User: The target is the bacterial transcriptional regulator MntR.

Target sequence: MPRSGKRLSASLEDYLETIHHIVEEKQVARAKEIATRLKVSRSSVTEAFRSLSQKGLINYAPYEVITLTPAGTKVARDVIRRHQALKDFFLRVLAVEEELAEEGACQIEHTAPRPIIERLSLLMNYLDECPQGGADWIKNFNRYCQTGKTPDKCRECQNTNDNQ

Starting binder sequence: GDEIEEKIEEAEKAKDTDEAFKYFQELEELIEEASSENLEKLARAVLKRMDRLEEMIENGEDDEELRYFRRFLGSLARRITQLLRARQ

Here is the predicted structure of the unmutated complex.
């Protein structure tokens, strides 16, 4: 069964994410600031607001005051969660610089299937909790990116084996 | 009636940030009883003050009290627009 009628476009997801950030900071969002942050025209913002309002995702009130409905908040939080998971993976596991990690997350977050993003999050948790040197894995990978060389021996294995 | 409108005008004209905050706090307690005309006037006053606070923050006066006042005004604007919408 096709899902085209219920999927929110990447553009509209960007609007909800932006509105959520402004509302979290200031309690209301206004069209001018949204247009500035997204680098779009005021007419594009107005059209997006009409669409989001028809979908029950925003309250479009007099004086160009914008807030999220509960449904809109849920969608925005899901987009933000996808963004943060991707950004964290790029920063912490792939050791990518913050600006590039942010750019990559923004470009991928709308299209990446949720089960894949969930697996990235689980991998990060595993590396954090793994007693077999998950932190060493990340350090060694970063060193490999810089030098092209792998470590000669696992530090935990070396400490155990050498002393025996 | 006239008392609420006068208080809105005082809030708009207050030059001291703490004084302005007190006026808007008093007005918050009156919004449920305010006429739709006064709610619209208050909404414009609230948004104008938020613009001034944003300018102050961008110009280096960024502190926790100003950010709290801005958030308070945003919450007030949201409640006012909800009341106006409900009266349609």
């Amino acid at each position: 069964m096709p899902r085209s009628g219920k999927r929110l476009s990447a553009s509209l997801e960007d609007y909800l994410e932006t509105i959520h950030h402004i509302v979290e900071e200031k309690q209301v969002a206004r069209a001018k600031e949204i247009a500035t942050r997204l680098k779009v025209s005021r007419s594009s913002v107005t059209e997006a607001f009409r669409s989001l309002s028809q979908k029950g995702l925003i309250n479009y009130a007099p004086y160009e005051v914008i807030t999220l409905t509960p449904a809109g908040t849920k969608v925005a939080r899901d987009v933000i969660r996808r963004h943060q998971a991707l950004k964290d993976f790029f920063l912490r596991v792939l050791a990518v610089e913050e600006e590039l990690a942010e750019e990559g997350a923004c470009q991928i977050e709308h299209t990446a299937p949720r089960p894949i993003i969930e697996r990235l999050s689980l991998l990060m948790n595993y590396l954090d909790e793994c007693p077999q040197g998950g932190a060493d894995w990340i350090k060694n990978f970063n060193r490999y990116c810089q030098t092209g060389k792998t470590p000669d021996k696992c530090r935990e294995c070396q400490n155990t084996n050498d002393n025996q | 009636g006239d008392e609420i409108e006068e208080k809105i005008e005082e809030a708009e004209k207050a030059k001291d940030t703490d004084e302005a905050f007190k006026y808007f706090q008093e007005l918050e307690e009156l919004i449920e009883e305010a006429s739709s005309e006064n709610l619209e006037k208050l909404a414009r006053a609230v948004l104008k003050r938020m613009d001034r606070l944003e300018e102050m923050i961008e110009n280096g006066e960024d502190d926790e009290e100003l950010r709290y006042f801005r958030r308070f005004l945003g919450s007030l604007a949201r409640r006012i627009t909800q009341l106006l919408r409900a009266r349609q």

Model: All structures and outcomes discussed here are computed, and none comes from an experiment.

User: What does R70Q+S75G+T81M do to the binder?

Model: Predicted affinity is about unchanged, so the parent sequence stays. In binder helix 4, Gln70 still rests against the target's Lys26 and removes a like-charge pairing, but gives up the salt bridge to Glu25. Gly75, like the serine, only grazes the target. Met81 keeps target Ala61 and trades Val65 for Tyr63. Gains and losses may cancel.

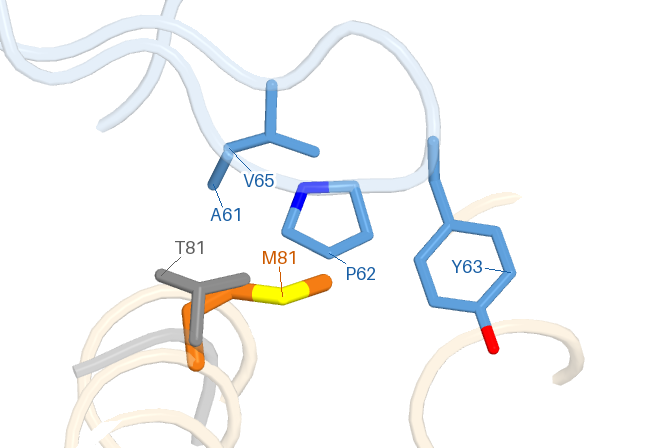
T81M beside target Ala61, Pro62, Tyr63 and Val65, with the old side chain gray, the new one orange and target residues blue. Dashes in these pictures mark polar contacts in a single prediction; only those that persist from model to model count as bonds in the text.

User: And L47I+D51V+R71T?

Model: The modelled interaction gets far weaker, with no reliable pose. In the parent sequence, Leu47 of helix 3 lies against target Arg30, Tyr63 and Val65, Asp51 forms a salt bridge with Arg30, and Arg71 hydrogen-bonds to the backbone of Glu24 and Glu25. Valine has no charge and threonine little reach, so both polar links are probably lost.

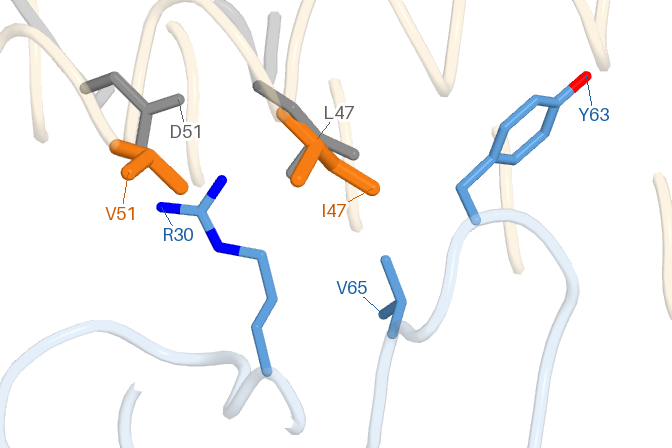
L47I and D51V laid onto the parent's pose, near target Arg30, Tyr63 and Val65.

User: How does E40K+E54H fare?

Model: It is heavily disfavored by the calculation, which finds no convincing placement. Both substitutions remove acids from helix 3, where Glu40 leans on target Tyr63 and Glu54 pairs with Lys26. Mostly neutral histidine is likely a poor partner for that lysine.

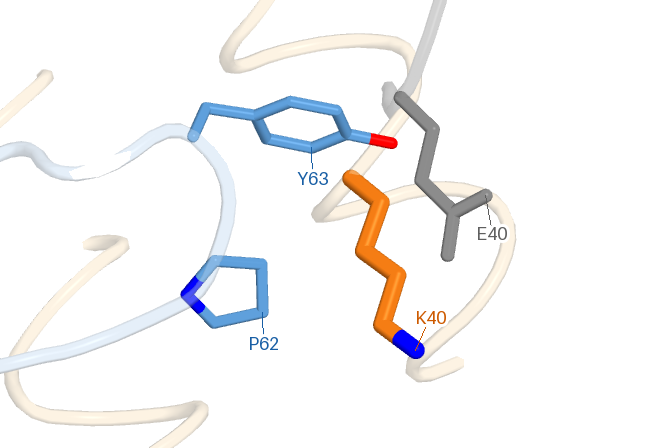
E40K near target Pro62 and Tyr63.

User: What about R78S+R85Y?

Model: Predicted affinity falls. In helix 4, Arg78 hydrogen-bonds to target Gln27 and lies against Thr67, while Arg85 hydrogen-bonds to Asn59. Both replacements merely brush the target, and the lost bonds may explain the drop.

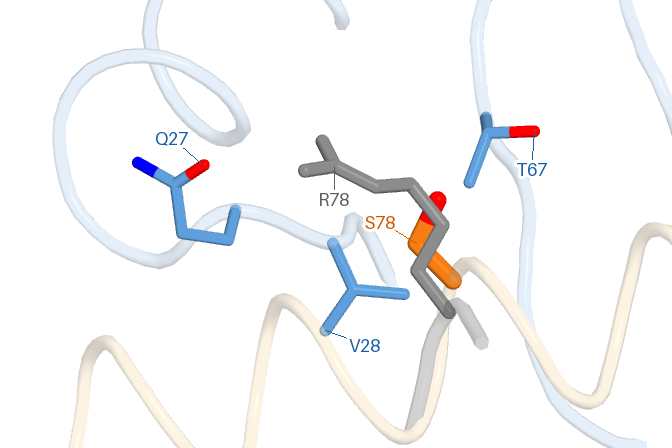
R78S near target Gln27, Val28 and Thr67.

User: What happens with L47R+R71K?

Model: Predicted affinity falls steeply, and the pose becomes uncertain. Arg47 would bring positive charge to a largely nonpolar patch beside the target's Arg30. Lys71 keeps its charge but lacks arginine's forked tip for bonding to the target backbone. Either could be responsible.

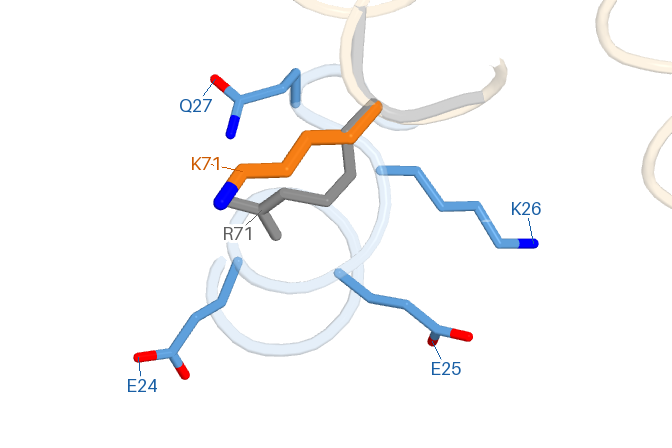
R71K laid onto the parent's pose, near target Glu24, Glu25, Lys26 and Gln27.

User: And A43V+G74A?

Model: The calculation strongly disfavors this candidate and gives no trustworthy pose. Binder Ala43 sits against target Tyr63, and Gly74 skims Lys26, Gln27 and Val28. There may be no room for a methyl group at 74, or branched valine may fit badly at 43.

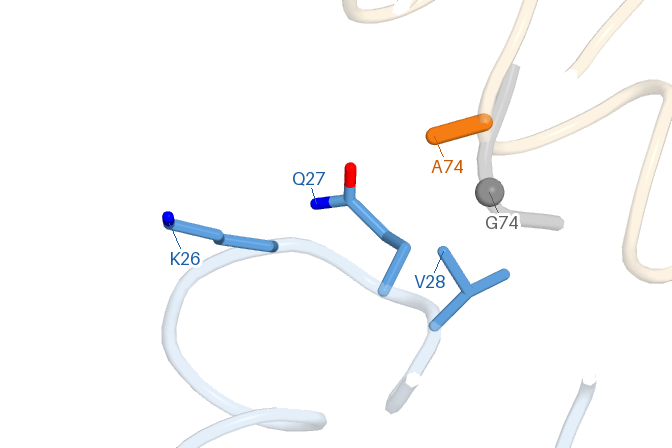
G74A beside target Lys26, Gln27 and Val28.

User: What does E40Y+R78L give?

Model: The modelled interaction gets weaker. Tyr40 adds target Pro62 to the existing Tyr63 contact, while Leu78 keeps Thr67 but cannot hydrogen-bond to Gln27. The extra packing apparently brings no net benefit, though the cause of the decline is unclear.

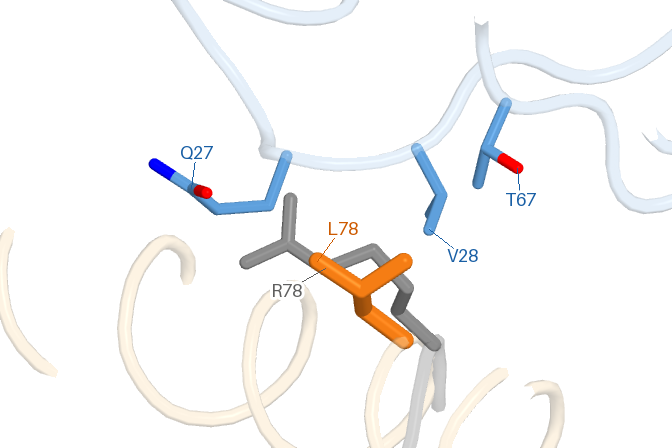
R78L near target Gln27, Val28 and Thr67.

User: How about L47W+D51Y+E54Q?

Model: Predicted affinity drops sharply, with no dependable pose. Helix 3 loses the acids that pair with target Arg30 and Lys26, and gains bulky rings that may crowd the surface around Arg30.

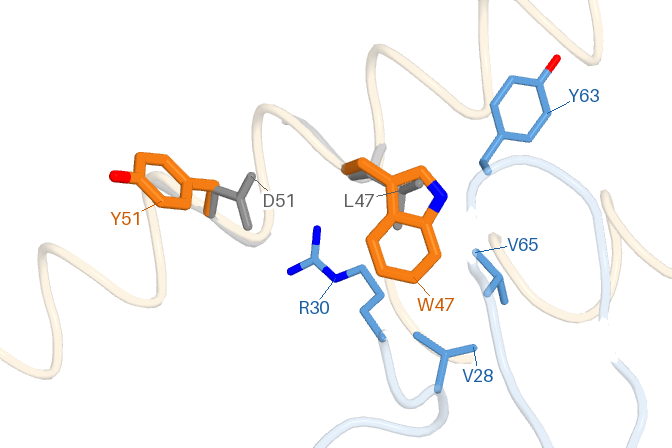
L47W and D51Y laid onto the parent's pose, near target Val28, Arg30, Tyr63 and Val65.

User: And E54R+R71Q+R78A?

Model: The modelled interaction gets much weaker, and the binder has no clear placement. Arg54 would face the target's Lys26 with a like charge. The other substitutions remove the arginines that bond to the target's Glu24 to Gln27 stretch, so no single cause stands out.

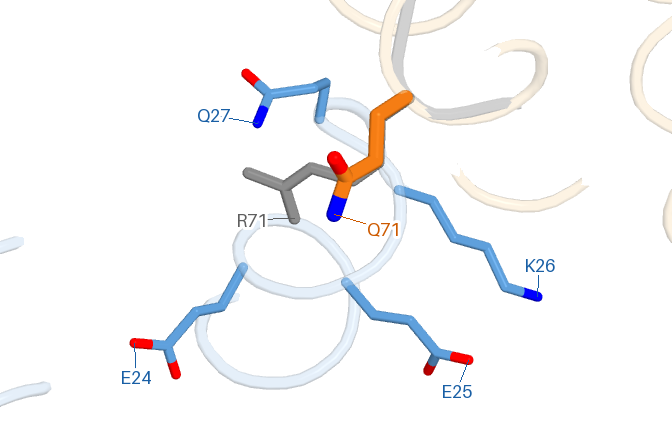
R71Q laid onto the parent's pose, near target Glu24, Glu25, Lys26 and Gln27.

User: What comes of E12G+A43F?

Model: It is favored by the calculation and becomes the parent sequence. Where Ala43 reaches only target Tyr63, Phe43 also covers Pro62 and Val65, a nonpolar patch well suited to an aromatic ring. Position 12, in helix 1, makes no lasting target contact with either residue. Phe43 is thus the likelier cause, though it is not tested alone. Elsewhere, Arg71 settles against target Gln27, while Glu40 leaves Tyr63 and Arg85 loses its bond to Asn59.

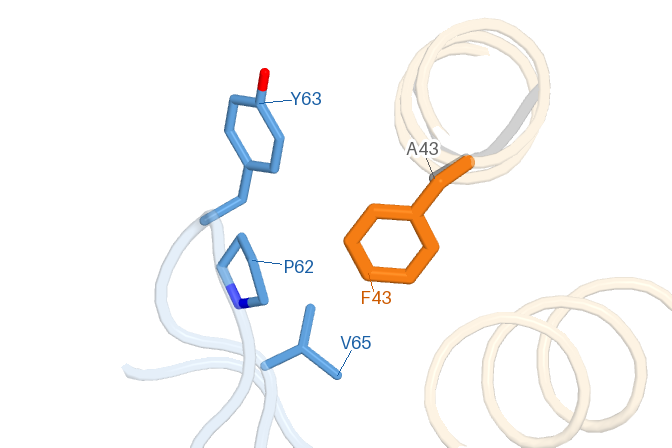
A43F beside target Pro62, Tyr63 and Val65.

User: What about E54Q+R70Q+S75A?

Model: Predicted affinity falls. Gln54 holds target Lys26 by a hydrogen bond instead of a salt bridge, and both Gln70 and the unchanged Arg67 lose salt bridges to Glu25. Ala75 only brushes Gln27, which Ser75 rests against in this parent. Reduced charge pairing is a plausible cause.

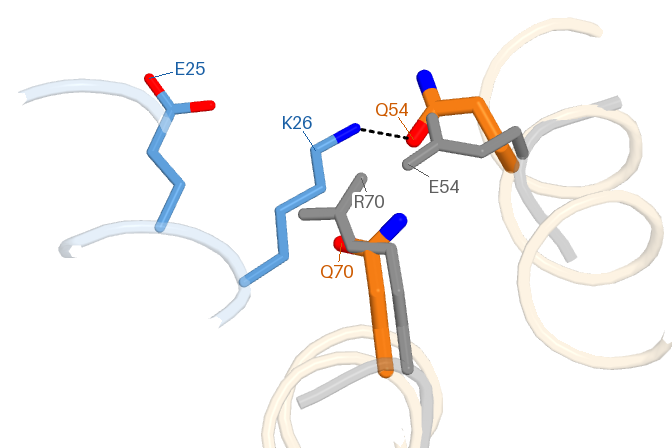
R70Q and E54Q near target Glu25 and Lys26.

User: And S75G alone?

Model: The modelled interaction gets stronger, and Gly75 is carried forward. Serine's contact with target Gln27 gives way to a faint touch on Lys26 and Gln27. The contacts do not explain the gain, although dropping the side chain might let helix 4 sit more comfortably against the target.

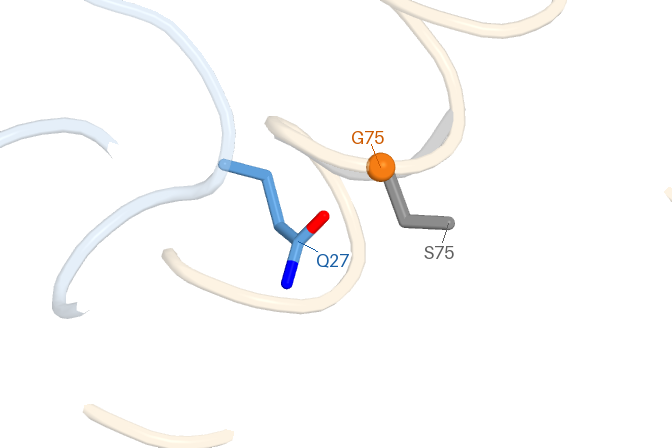
S75G beside target Gln27.

User: What does R78A do?

Model: Predicted affinity holds about level, and the parent sequence keeps Arg78. Alanine loses the hydrogen bond to target Gln27 and scarcely reaches Thr67, while binder Phe43, Arg44 and Leu47 gain packing around Pro62 and Tyr63. Arg78 looks dispensable here, which cautions against blaming its loss for the earlier declines.

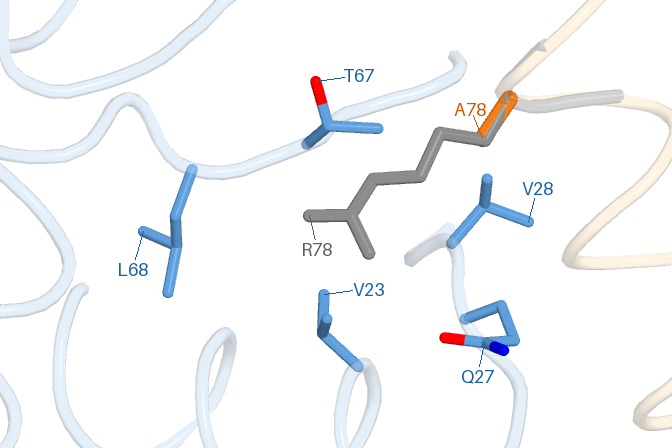
R78A near target Val23, Gln27, Val28, Thr67 and Leu68.

User: How does E54R+R70W fare?

Model: It is strongly disfavored by the calculation, with no credible pose. The substitutions remove salt bridges to target Lys26 and Glu25. Arg54 probably repels that lysine, and tryptophan may crowd it.

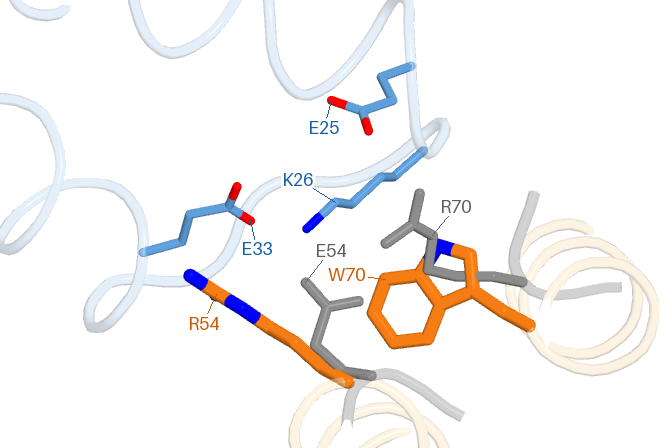
R70W and E54R laid onto the parent's pose, near target Glu25, Lys26 and Glu33.

User: And L47K+R67N+R78L?

Model: The modelled interaction weakens greatly, leaving the pose unresolved. Lys47 would put a charge where leucine meets target Val65, which is plausibly costly. Asn67 also forfeits a salt bridge to Glu25, and Leu78 a hydrogen bond to Gln27.

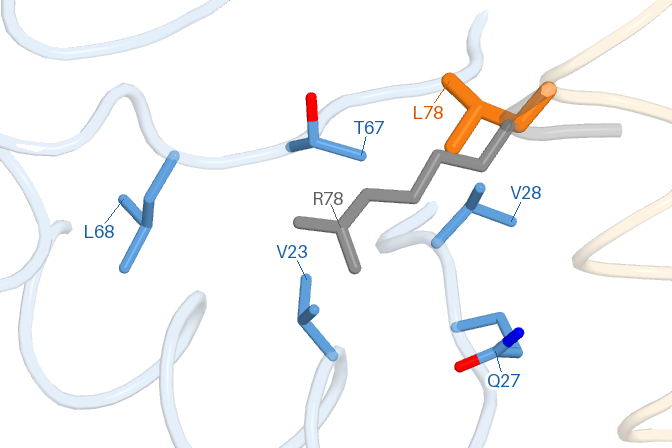
R78L near target Val23, Gln27, Val28, Thr67 and Leu68.

User: What about L84N?

Model: The calculation is essentially indifferent, so Leu84 stays. Asparagine at this helix 4 position lets go of target Tyr63, but binder Arg44 and Leu47 pick up contact with that ring, perhaps compensating.

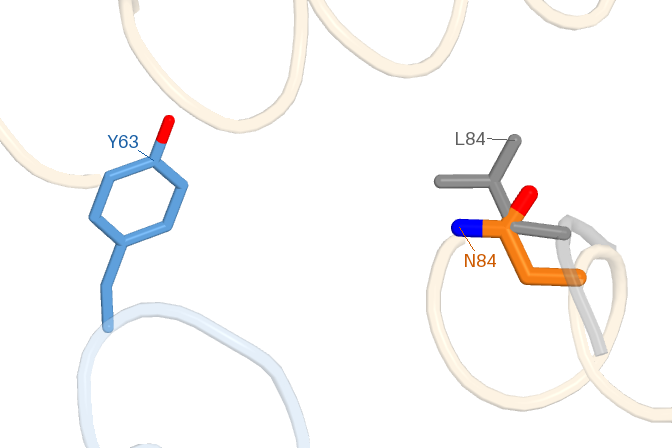
L84N near target Tyr63.

User: What happens with L47V+R70Q+T81M?

Model: Predicted affinity rises, and all three substitutions are carried forward. Val47 meets target Tyr63 where leucine meets Val65. Met81 leaves threonine's contact with Tyr63 and stretches across the strand residues Asn59, Ala61 and Thr67. Gln70 stays against Lys26 without the like charge, though both it and Arg67 lose their salt bridges to Glu25. Meanwhile, binder Phe43 gains Ala61 and Pro62, and Arg44 hydrogen-bonds to Tyr63. A smaller residue at 47 may let its neighbors fit better. R70Q and T81M appear in the neutral first candidate too, but on a different parent, so Val47 cannot be given sole credit.

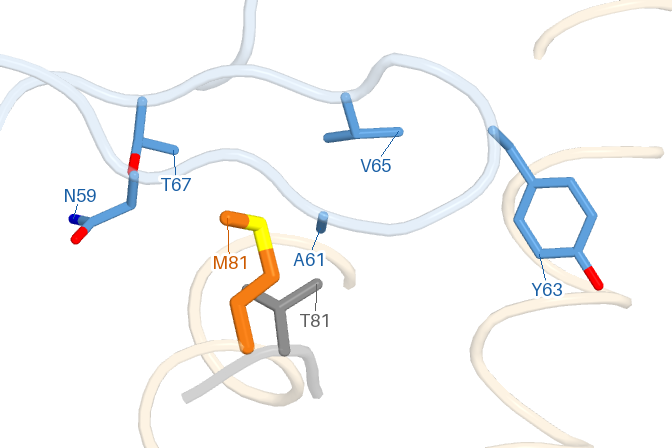
T81M near target Asn59, Ala61, Tyr63, Val65 and Thr67.

User: Which design is best overall, and what does this target want from a binder?

Model: The best carries E12G+A43F+L47V+R70Q+S75G+T81M. Its predicted affinity is far above that of the starting binder, and its interface is modelled with confidence.

Final binder sequence: GDEIEEKIEEAGKAKDTDEAFKYFQELEELIEEASSENLEKLFRAVVKRMDRLEEMIENGEDDEELRYFQRFLGGLARRIMQLLRARQ

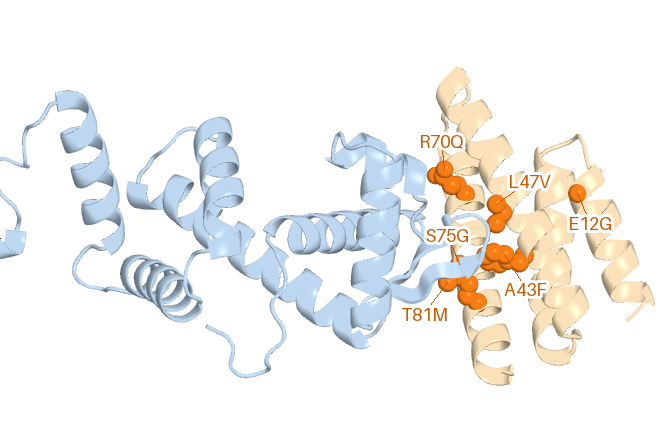
The whole final complex, with the target pale blue, the binder pale orange and side chains that differ from the start as orange spheres.

The predictions favor nonpolar coverage of the target's Ala61 to Val65 region from binder helices 3 and 4: an aromatic ring at 43, a modest aliphatic side chain at 47 and flexible methionine at 81. Binder Arg44 and Arg85 add hydrogen bonds to target Tyr63 and Asn59.

They also favor keeping binder Asp51 and Glu54 opposite target Arg30 and Lys26, and Arg71 against the backbone of Glu24 and Glu25. Every candidate altering one of these is disfavored, though always alongside other substitutions. Beside target Gln27, glycine is preferred at 75, the only gain traced to a single substitution, and possibly at 74. Binder positions 78 and 84 look more tolerant, and the salt bridges to Glu25 can be spared.

The predictions argue against positive charge at 47 or 54, bulky rings at 47 and 51, and removing the acids that face the target's basic residues.